Reading mutations in a minibinder for the Pescadillo BRCT domain

The target is the BRCT domain of the Pescadillo homolog from Laccaria bicolor.

Target sequence: LSTSLFSPYTFFLSREVSRPIFEFMVRSFGGKIGWSASFGSGSPFEETDETITHVIIDRPLVGREESPSQRELRLRRKYVQPQWIVDCINSGKILLEGPYGQ

Starting binder sequence: SYEEALKELEEYTEEAIKLVMERAPTEEMYKLRDAWLNAFSMISNLKYKKILFRHFAESAIEIIREKGLDSDLIGVLRYLKEQVQ

Folding the sequences together gives this model.
Amino acid sequence: LSTSLFSPYTFFLSREVSRPIFEFMVRSFGGKIGWSASFGSGSPFEETDETITHVIIDRPLVGREESPSQRELRLRRKYVQPQWIVDCINSGKILLEGPYGQ
Amino acid sequence: SYEEALKELEEYTEEAIKLVMERAPTEEMYKLRDAWLNAFSMISNLKYKKILFRHFAESAIEIIREKGLDSDLIGVLRYLKEQVQ
């Protein structure tokens, strides 16, 4: 099942994370991945997609004013540093997100 | 041994990269090569390095097909992918 390690998950990359590297890694192991249109073309979905399970960020997420729908999306998602992807692959299993998160 | 298996994988990698850069040097292929090389350096487990290489080879084949390029190269890439289990 190593080639399907990420098959349950849909990732959204923030702009500070290297897209080519993490797109390749996530797809090599069965995950779905997208990014903001402001990064560039070709993303299969937008940040508002309700199927997103993980947002990959390299900076702390700080509180700000949200609409109720934005809050609902944020509460459904795990926010993790890119190292989580690397360590999951190296471990061959999905690690707890908390140590990598906000 | 681990060291021998890693060296063998690195040799297949070098051959695949040389071939695609000589015979299919598209912008997409340069991007794929760079993504793969960086991922390869981050992943220490040999089994998963092999999965990354197989995905690189499959992705390279798709680029070649989509661009209507050298079909003989597809056969060579498929052979190299099969050598990496």
């Amino acid at each position: 099942l190593s080639t399907s390690l990420f098959s349950p998950y849909t990732f959204f990359l923030s702009r500070e994370v290297s897209r080519p590297i993490f797109e390749f890694m996530v797809r090599s192991f069965g995950g779905k991945i997208g990014w903001s249109a402001s990064f560039g073309s070709g993303s299969p979905f937008e940040e508002t997609d309700e199927t997103i399970t993980h947002v990959i960020i390299d900076r702390p997420l700080v509180g700000r004013e949200e609409s109720p729908s934005q809050r609902e999306l944020r509460l459904r998602r795990k926010y993790v540093q890119p190292q989580w992807i690397v360590d999951c692959i190296n471990s061959g299993k999905i690690l707890l997100e908390g140590p990598y998160g906000q | 041994s681990y060291e021998e298996a890693l060296k063998e994988l690195e040799e297949y990698t070098e051959e695949a990269i040389k071939l695609v850069m000589e015979r299919a040097p598209t912008e997409e292929m340069y991007k794929l090569r760079d993504a793969w090389l960086n991922a390869f350096s981050m992943i220490s487990n040999l089994k998963y390095k092999k999965i990354l290489f197989r995905h690189f080879a499959e992705s390279a084949i798709e680029i070649i097909r989509e661009k209507g390029l050298d079909s003989d190269l597809i056969g060579v890439l498929r052979y190299l992918k099969e050598q990496v289990q």

Every structure and binding outcome here is computed, and none has been measured.

Problem. Our first reference is the starting binder. Its loop residue S44 hydrogen-bonds to target N90, N45 grazes N90, and L52 in helix 3 rests on target F24 and F29. Estimate whether S44A+N45Q+L52F improves, impairs, or maintains predicted binding.

Solution. It likely impairs predicted binding. A44 loses the bonds to N90, F52 spreads onto target M25 and S28, and binder H55 loses its hydrogen bond to S28. The larger ring may crowd the interface, though the mutations are not separated.

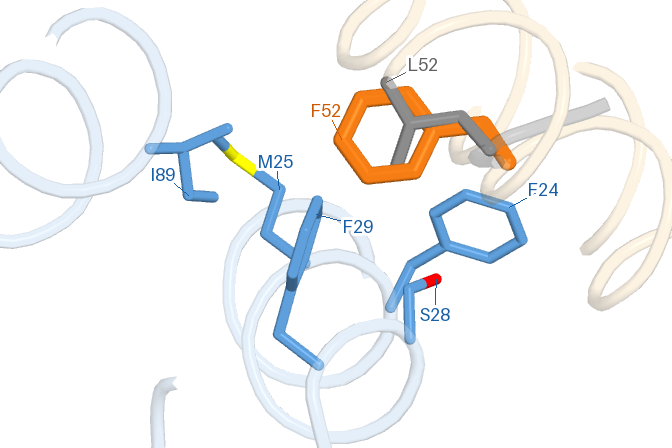
L52F beside target F24, M25, S28 and F29, with the old side chain gray, the new one orange and target residues blue. Only one of the repeated predictions is pictured each time, with dashes for its possible hydrogen bonds; the discussion ignores those that don't recur across predictions.

Problem. Binder H55, in helix 3, touches target F24, R27 and S28 and hydrogen-bonds to S28. Is H55F predicted to be a gain-of-affinity substitution?

Solution. No, predicted affinity is about the same, and H55 stays. Phenylalanine keeps the same neighbours without the hydrogen bond, suggesting that a ring's packing is enough here.

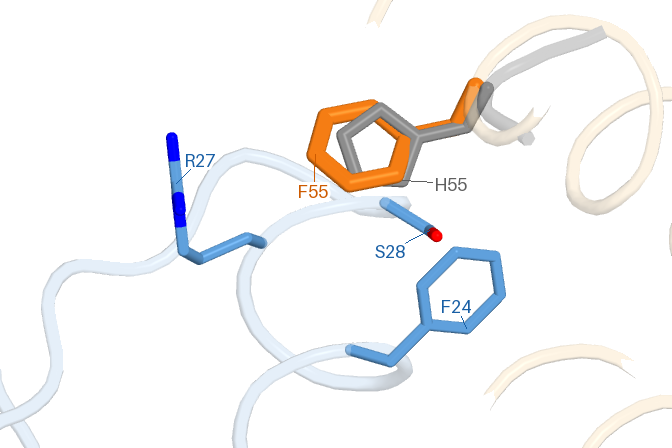
H55F with target F24, R27 and S28.

Problem. In helix 3, Y48 lies against target F29, I89 and G92, L52 against F24 and F29, and H55 against F24, R27 and S28. In the computational model, does Y48R+L52F+H55Q tighten or loosen the complex?

Solution. It loosens the modelled complex. R48 bonds to the backbone of target I89 and F52 reaches farther, but Q55 loses R27 and the S28 bond, while binder A35 and F56 leave target F24. Crowding by F52 is again plausible but unproven.

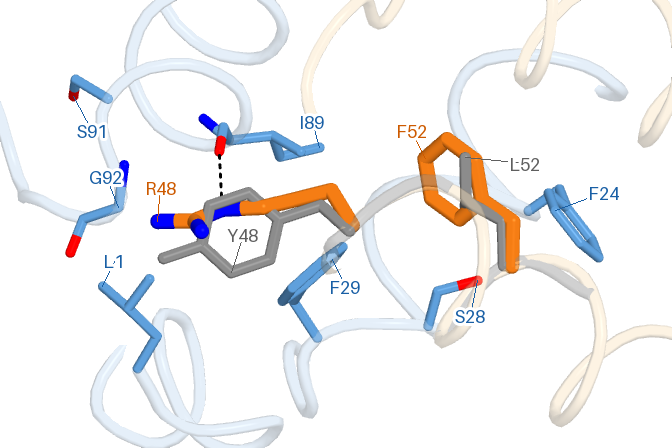
Y48R and L52F among target L1, F24, F29 and I89.

Problem. Binder L52 sits against the rings of target F24 and F29. Estimate whether L52M improves, impairs, or maintains predicted binding.

Solution. It likely improves predicted binding, and this mutant becomes the reference. M52 touches the same rings, while binder H55 loses its bond to target S28. Flexible methionine may fit more comfortably, but the contacts do not explain the gain.

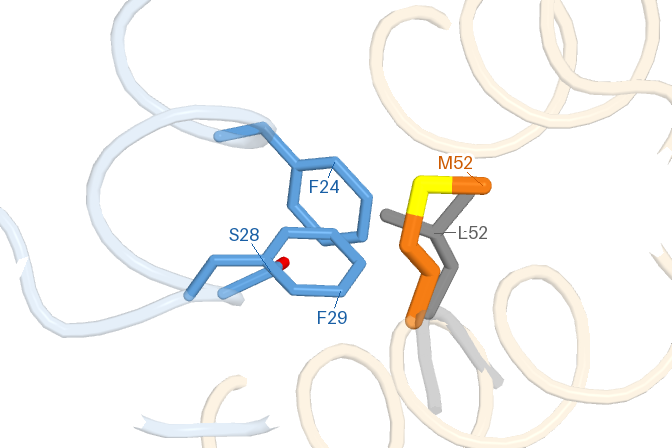
L52M with target F24, S28 and F29.

Problem. The binder's loop residue I43 nestles among target M25, V86, I89 and N90. Would you expect I43M to raise affinity?

Solution. No, predicted affinity falls sharply. M43 has the same partners, and binder I51 loses touch with target S2. So small a change in contacts hardly explains the drop; perhaps this largely hydrophobic patch needs isoleucine's branched shape.

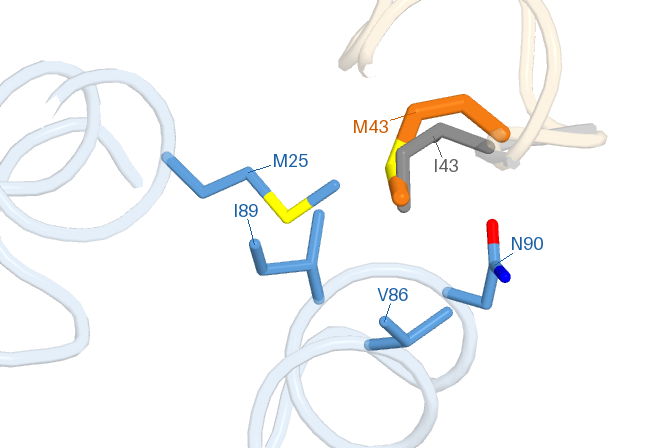
I43M among target M25, V86, I89 and N90.

Problem. Binder Y48 now contacts target S2, F29, I89 and G92. Does Y48F tighten or loosen the modelled complex?

Solution. Neither; the modelled complex is about as tight, and the reference stands. Binder F48 and I51 lose target S2, but the ring keeps its other partners, so the hydroxyl appears dispensable.

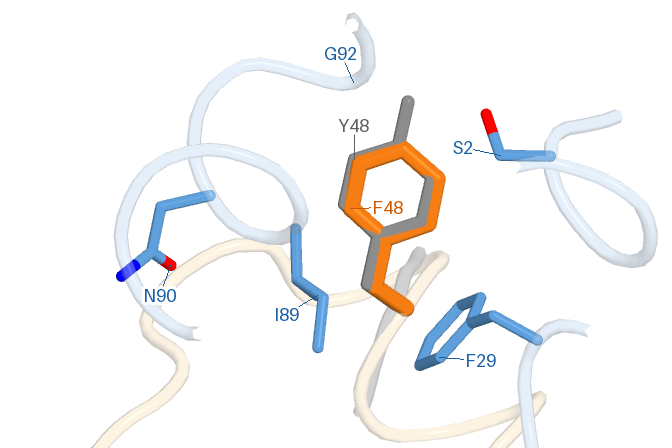
Y48F with target S2, F29, I89 and G92.

Problem. I17, in helix 1, has no lasting target contact. In helix 3, Y48 meets target S2, F29, I89 and G92, and I51 meets S2, T3 and F29. Estimate whether I17V+Y48H+I51T improves, impairs, or maintains predicted binding.

Solution. Binding is predicted to improve, and all three mutations join M52 in the reference. H48 hydrogen-bonds to the backbone of target I89, T51 to target S2, and binder N45 now packs against and bonds to target N90. V17 stays off the target. The added polar contacts may help, but no single mutation can take the credit.

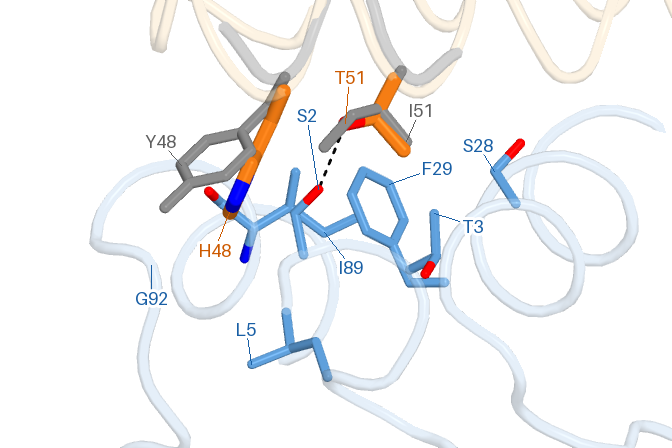
Y48H and I51T near target S2, T3, F29 and I89.

Problem. Binder T51 hydrogen-bonds to target S2 and leans on F29. Is T51I a gain-of-affinity substitution in the model?

Solution. No, modelled affinity is essentially unchanged, so T51 stays. Isoleucine covers target S2, T3 and F29, and this packing may offset the lost bond.

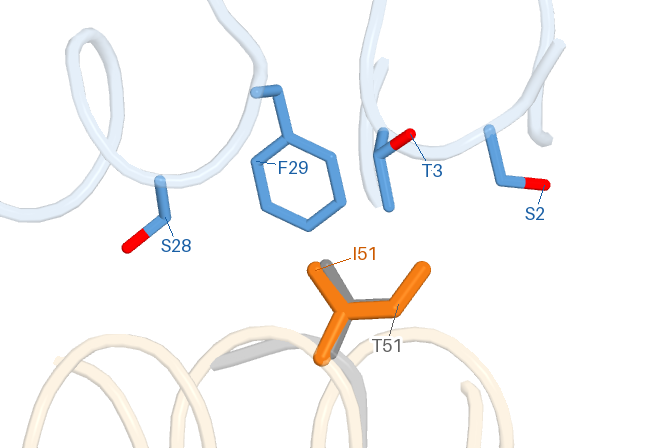
T51I beside target S2, T3 and F29.

Problem. Binder S44 holds target N90 through backbone and side-chain hydrogen bonds. In the computational model, does S44A tighten or loosen the complex?

Solution. Neither; predicted binding holds level, and S44 is retained. Alanine keeps the backbone bond, though binder I43 slips off target M25. The serine hydroxyl seems optional in this reference.

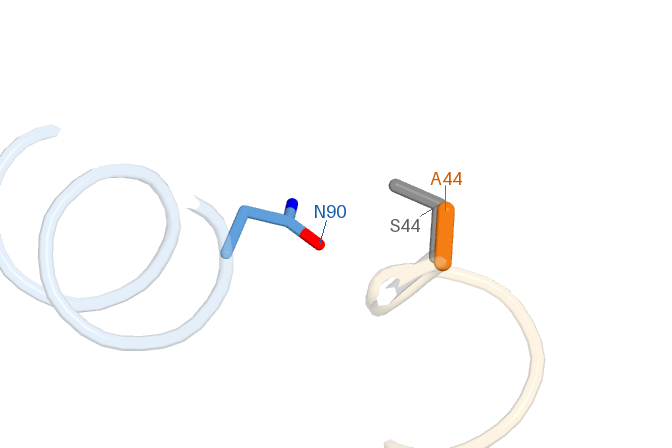
S44A beside target N90.

Problem. Binder M52 rests on target F24 and F29. Estimate whether M52L improves, impairs, or maintains predicted binding.

Solution. It likely maintains predicted binding, and M52 stays. Leucine touches the same rings, binder H55 regains its bond to target S28, and binder A35 loses F24. Methionine's earlier advantage apparently depends on the surrounding sequence.

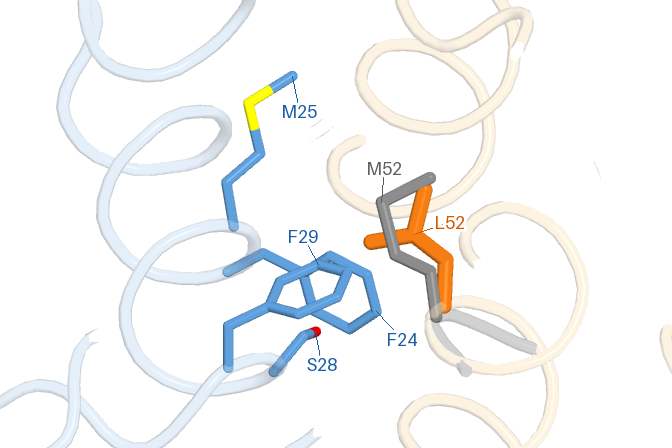
M52L with target F24, M25, S28 and F29.

Problem. A39, in helix 2, sits against target F24 and M25. In helix 3, K47 brushes target S2 and M52 contacts F24 and F29. Is A39L+K47L+M52W predicted to gain affinity?

Solution. No, the prediction is far worse. The mutant cannot be placed reliably on the target, so its contacts are unknown. Enlarging two side chains that face F24 may overfill that space.

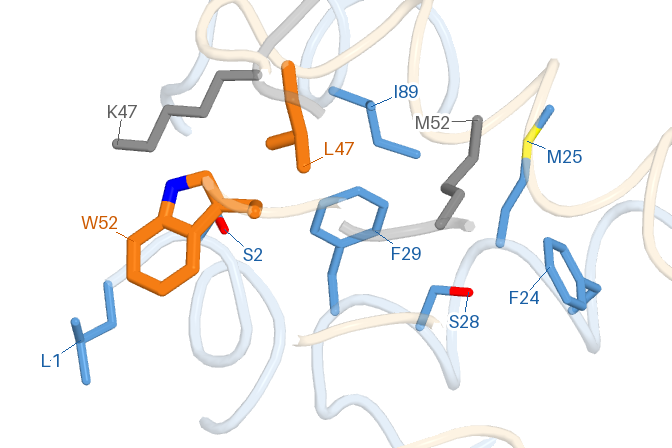
M52W and K47L laid onto the reference pose, near target S2, F24, M25 and F29.

Problem. M42, in helix 2, touches target M25 and makes a backbone hydrogen bond to N90. Binder K47 skims target S2, and binder H55 covers target F24, R27 and S28. Does M42F+K47T+H55N tighten or loosen the modelled complex?

Solution. It greatly loosens the modelled complex. F42 adds target I21 and V86, but binder I43 loses M25, N55 keeps only S28, and T47 has no stable contact. A ring intruding at 42 or a ring missing at 55 could be responsible.

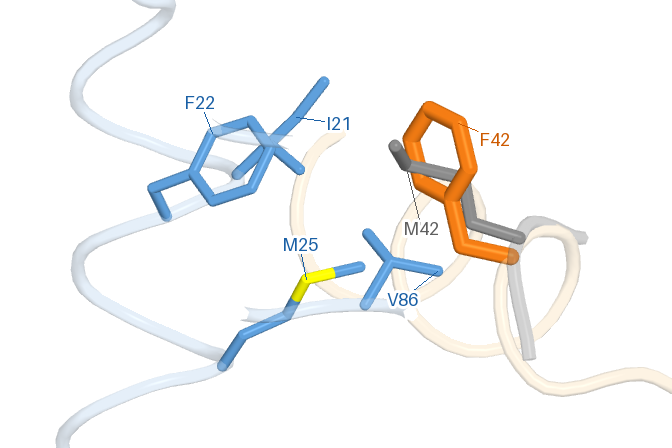
M42F among target I21, F22, M25 and V86.

Problem. L32, in helix 2, lies against target F24. Estimate whether L32R improves, impairs, or maintains predicted binding.

Solution. It likely impairs predicted binding severely, leaving no trustworthy arrangement of the complex. A long, charged side chain presumably suits this hydrophobic spot poorly, although an effect on the binder's own fold is also possible.

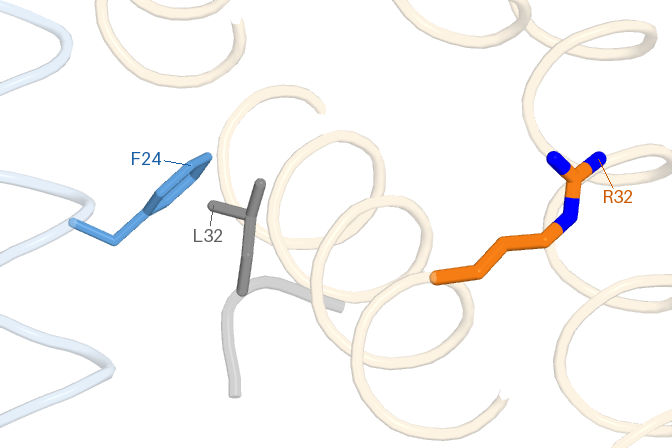
L32R laid onto the reference pose, beside target F24.

Problem. A35, in helix 2, touches target P20 and F24. Binder I43 meets target M25, V86, I89 and N90, and binder H55 meets target F24, R27 and S28. Would you expect A35E+I43W+H55I to raise affinity?

Solution. No, it fares far worse in the prediction, which settles on no dependable binding position. Tryptophan is a suspect, since position 43 did not tolerate even methionine, but the charge at 35 or the lost ring at 55 may contribute.

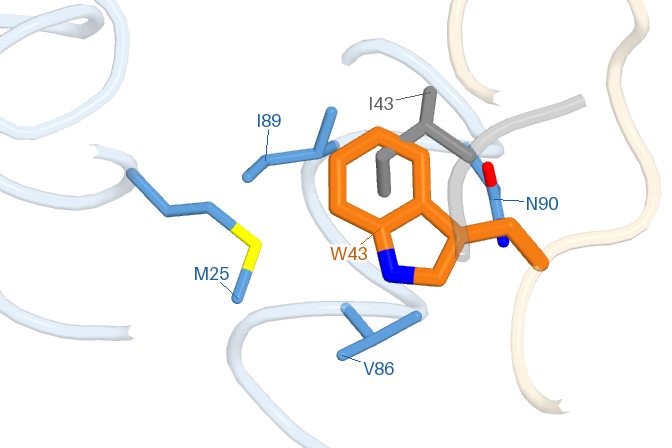
I43W with target M25, V86, I89 and N90.

Problem. Binder H48 contacts target S2, F29 and I89 and bonds to the I89 backbone. In the computational model, does H48W tighten or loosen the complex?

Solution. It loosens the modelled complex. W48 keeps those interactions and adds target N90 and G92, but binder N45 loses its packing and hydrogen bonds with N90. The bulky ring seems to gain ground at the loop's expense.

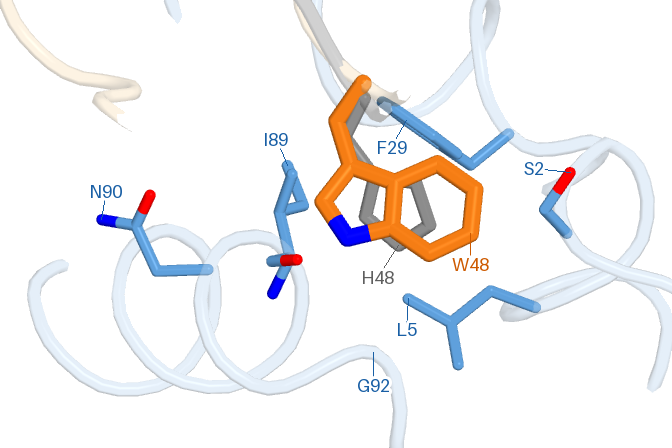
H48W among target S2, F29, I89, N90 and G92.

Problem. Binder V17 makes no lasting target contact, W36 in helix 2 rests on target F24, and M52 on F24 and F29. Estimate whether V17I+W36F+M52L improves, impairs, or maintains predicted binding.

Solution. Predicted binding is greatly impaired, and the binder shifts on the target. F36 still touches F24, but L52 leaves it for target L1 and I89 while keeping F29, and binder I43 loses target M25, V86 and I89. M52L alone was neutral, so suspicion falls on the smaller ring at 36, on V17I, or on the combination.

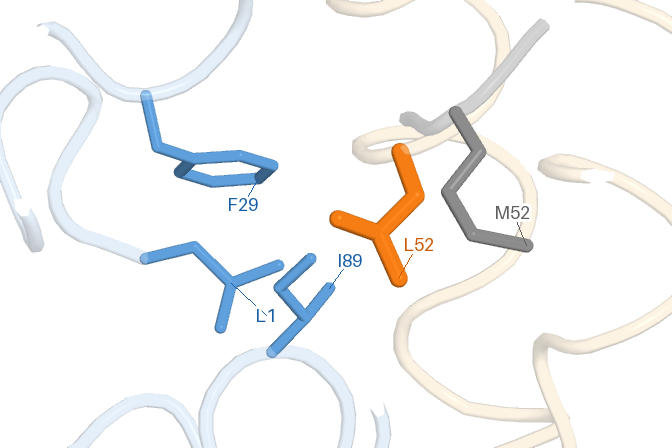
M52L with target L1, F29 and I89, the reference binder laid onto the mutant's pose.

Problem. Y30, in helix 2, has no regular target partner. Binder H48 touches target S2 and F29 and bonds to I89, while M52 meets target F24 and F29. Is Y30R+H48A+M52L predicted to gain affinity?

Solution. No, predicted affinity is about the same, and the reference stands. R30 stays off the target, L52 keeps the same partners, A48 touches only F29, and binder M42 loses its backbone bond to target N90. Histidine's bond to I89 appears inessential.

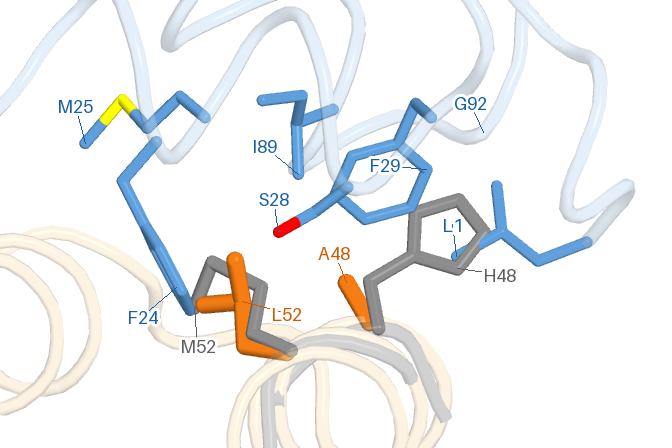
H48A and M52L near target F24, F29 and I89.

Problem. Binder A35 lies against target P20 and F24. Binder H48 and T51 both meet target S2 and F29, hydrogen-bonding to I89 and S2 respectively. Does A35V+H48A+T51I tighten or loosen the modelled complex?

Solution. It tightens the modelled complex, and this mutant becomes the reference. V35 keeps P20 and F24, A48 touches only F29, and I51 spans target L1, S2, T3 and F29. Binder H55 regains its bond to target S28, while binder L32, A39 and M42 lose their links to target F24, M25 and N90 respectively. Valine may fill its space better, since T51I and H48A each appeared in neutral mutants, but A35V is not tested alone.

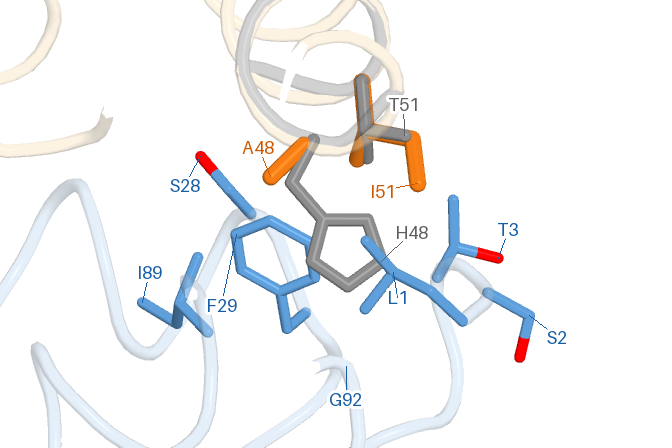
T51I and H48A near target L1, S2, T3, F29 and I89.

Problem. In helix 3, I51 covers target L1, S2, T3 and F29, H55 touches F24 and R27 and bonds to S28, and F56 rests on F24. Estimate whether I51G+H55F+F56M improves, impairs, or maintains predicted binding.

Solution. It likely impairs predicted binding severely, and no reliable complex emerges. H55F was tolerated earlier, so likelier causes are glycine, which removes packing and tends to destabilize helices, or the loss of the ring at 56.

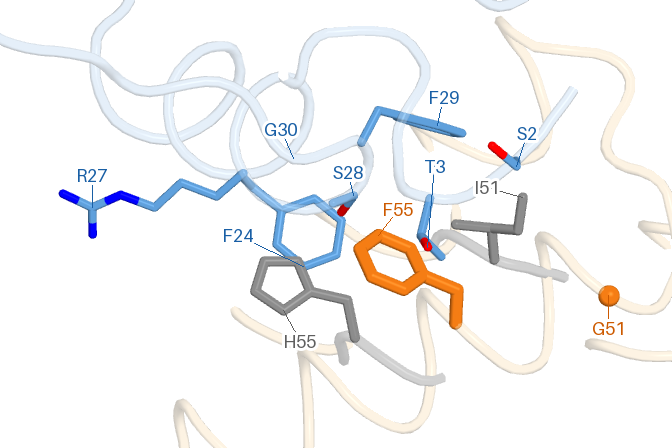
H55F and I51G laid onto the reference pose, near target S2, T3, F24, R27, S28 and F29.

The best design overall carries I17V+A35V+Y48A+L52M and is predicted to bind far better than the start.

Final sequence: SYEEALKELEEYTEEAVKLVMERAPTEEMYKLRDVWLNAFSMISNLKAKKIMFRHFAESAIEIIREKGLDSDLIGVLRYLKEQVQ

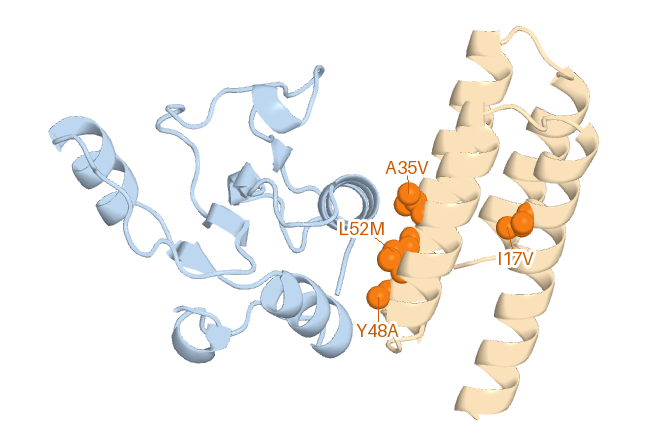
The whole final complex, with the target pale blue, the binder pale orange and side chains that differ from the start as orange spheres.

What, then, does this target want? The predictions favor hydrophobic cover around target F24, supplied by binder V35, W36, A39, M52, H55 and F56, and over target F29, supplied by A48, I51 and M52. The best design has small nonpolar residues at 35 and 39 and aromatic rings at 36 and 56. Methionine matches or beats leucine at 52, histidine or phenylalanine serves at 55, and isoleucine or threonine at 51. Position 48 accepts alanine or a single ring.

The predictions also favor a loop that seats isoleucine 43 among target M25, V86 and I89, with binder S44 and N45 hydrogen-bonding to target N90. The side-chain hydrogen bonds at 44, 48, 51 and 55 each appear expendable.

They disfavor arginine at 32, methionine at 43 and tryptophan at 48. Less certainly, because these mutations came in groups, they disfavor charge at 35, a smaller ring at 36, added bulk at 39, 42 or 43, glycine at 51, aromatics at 52, and loss of the ring at 55 or 56. A side chain that fits alongside its neighbours seems to matter more than one that touches more of the target.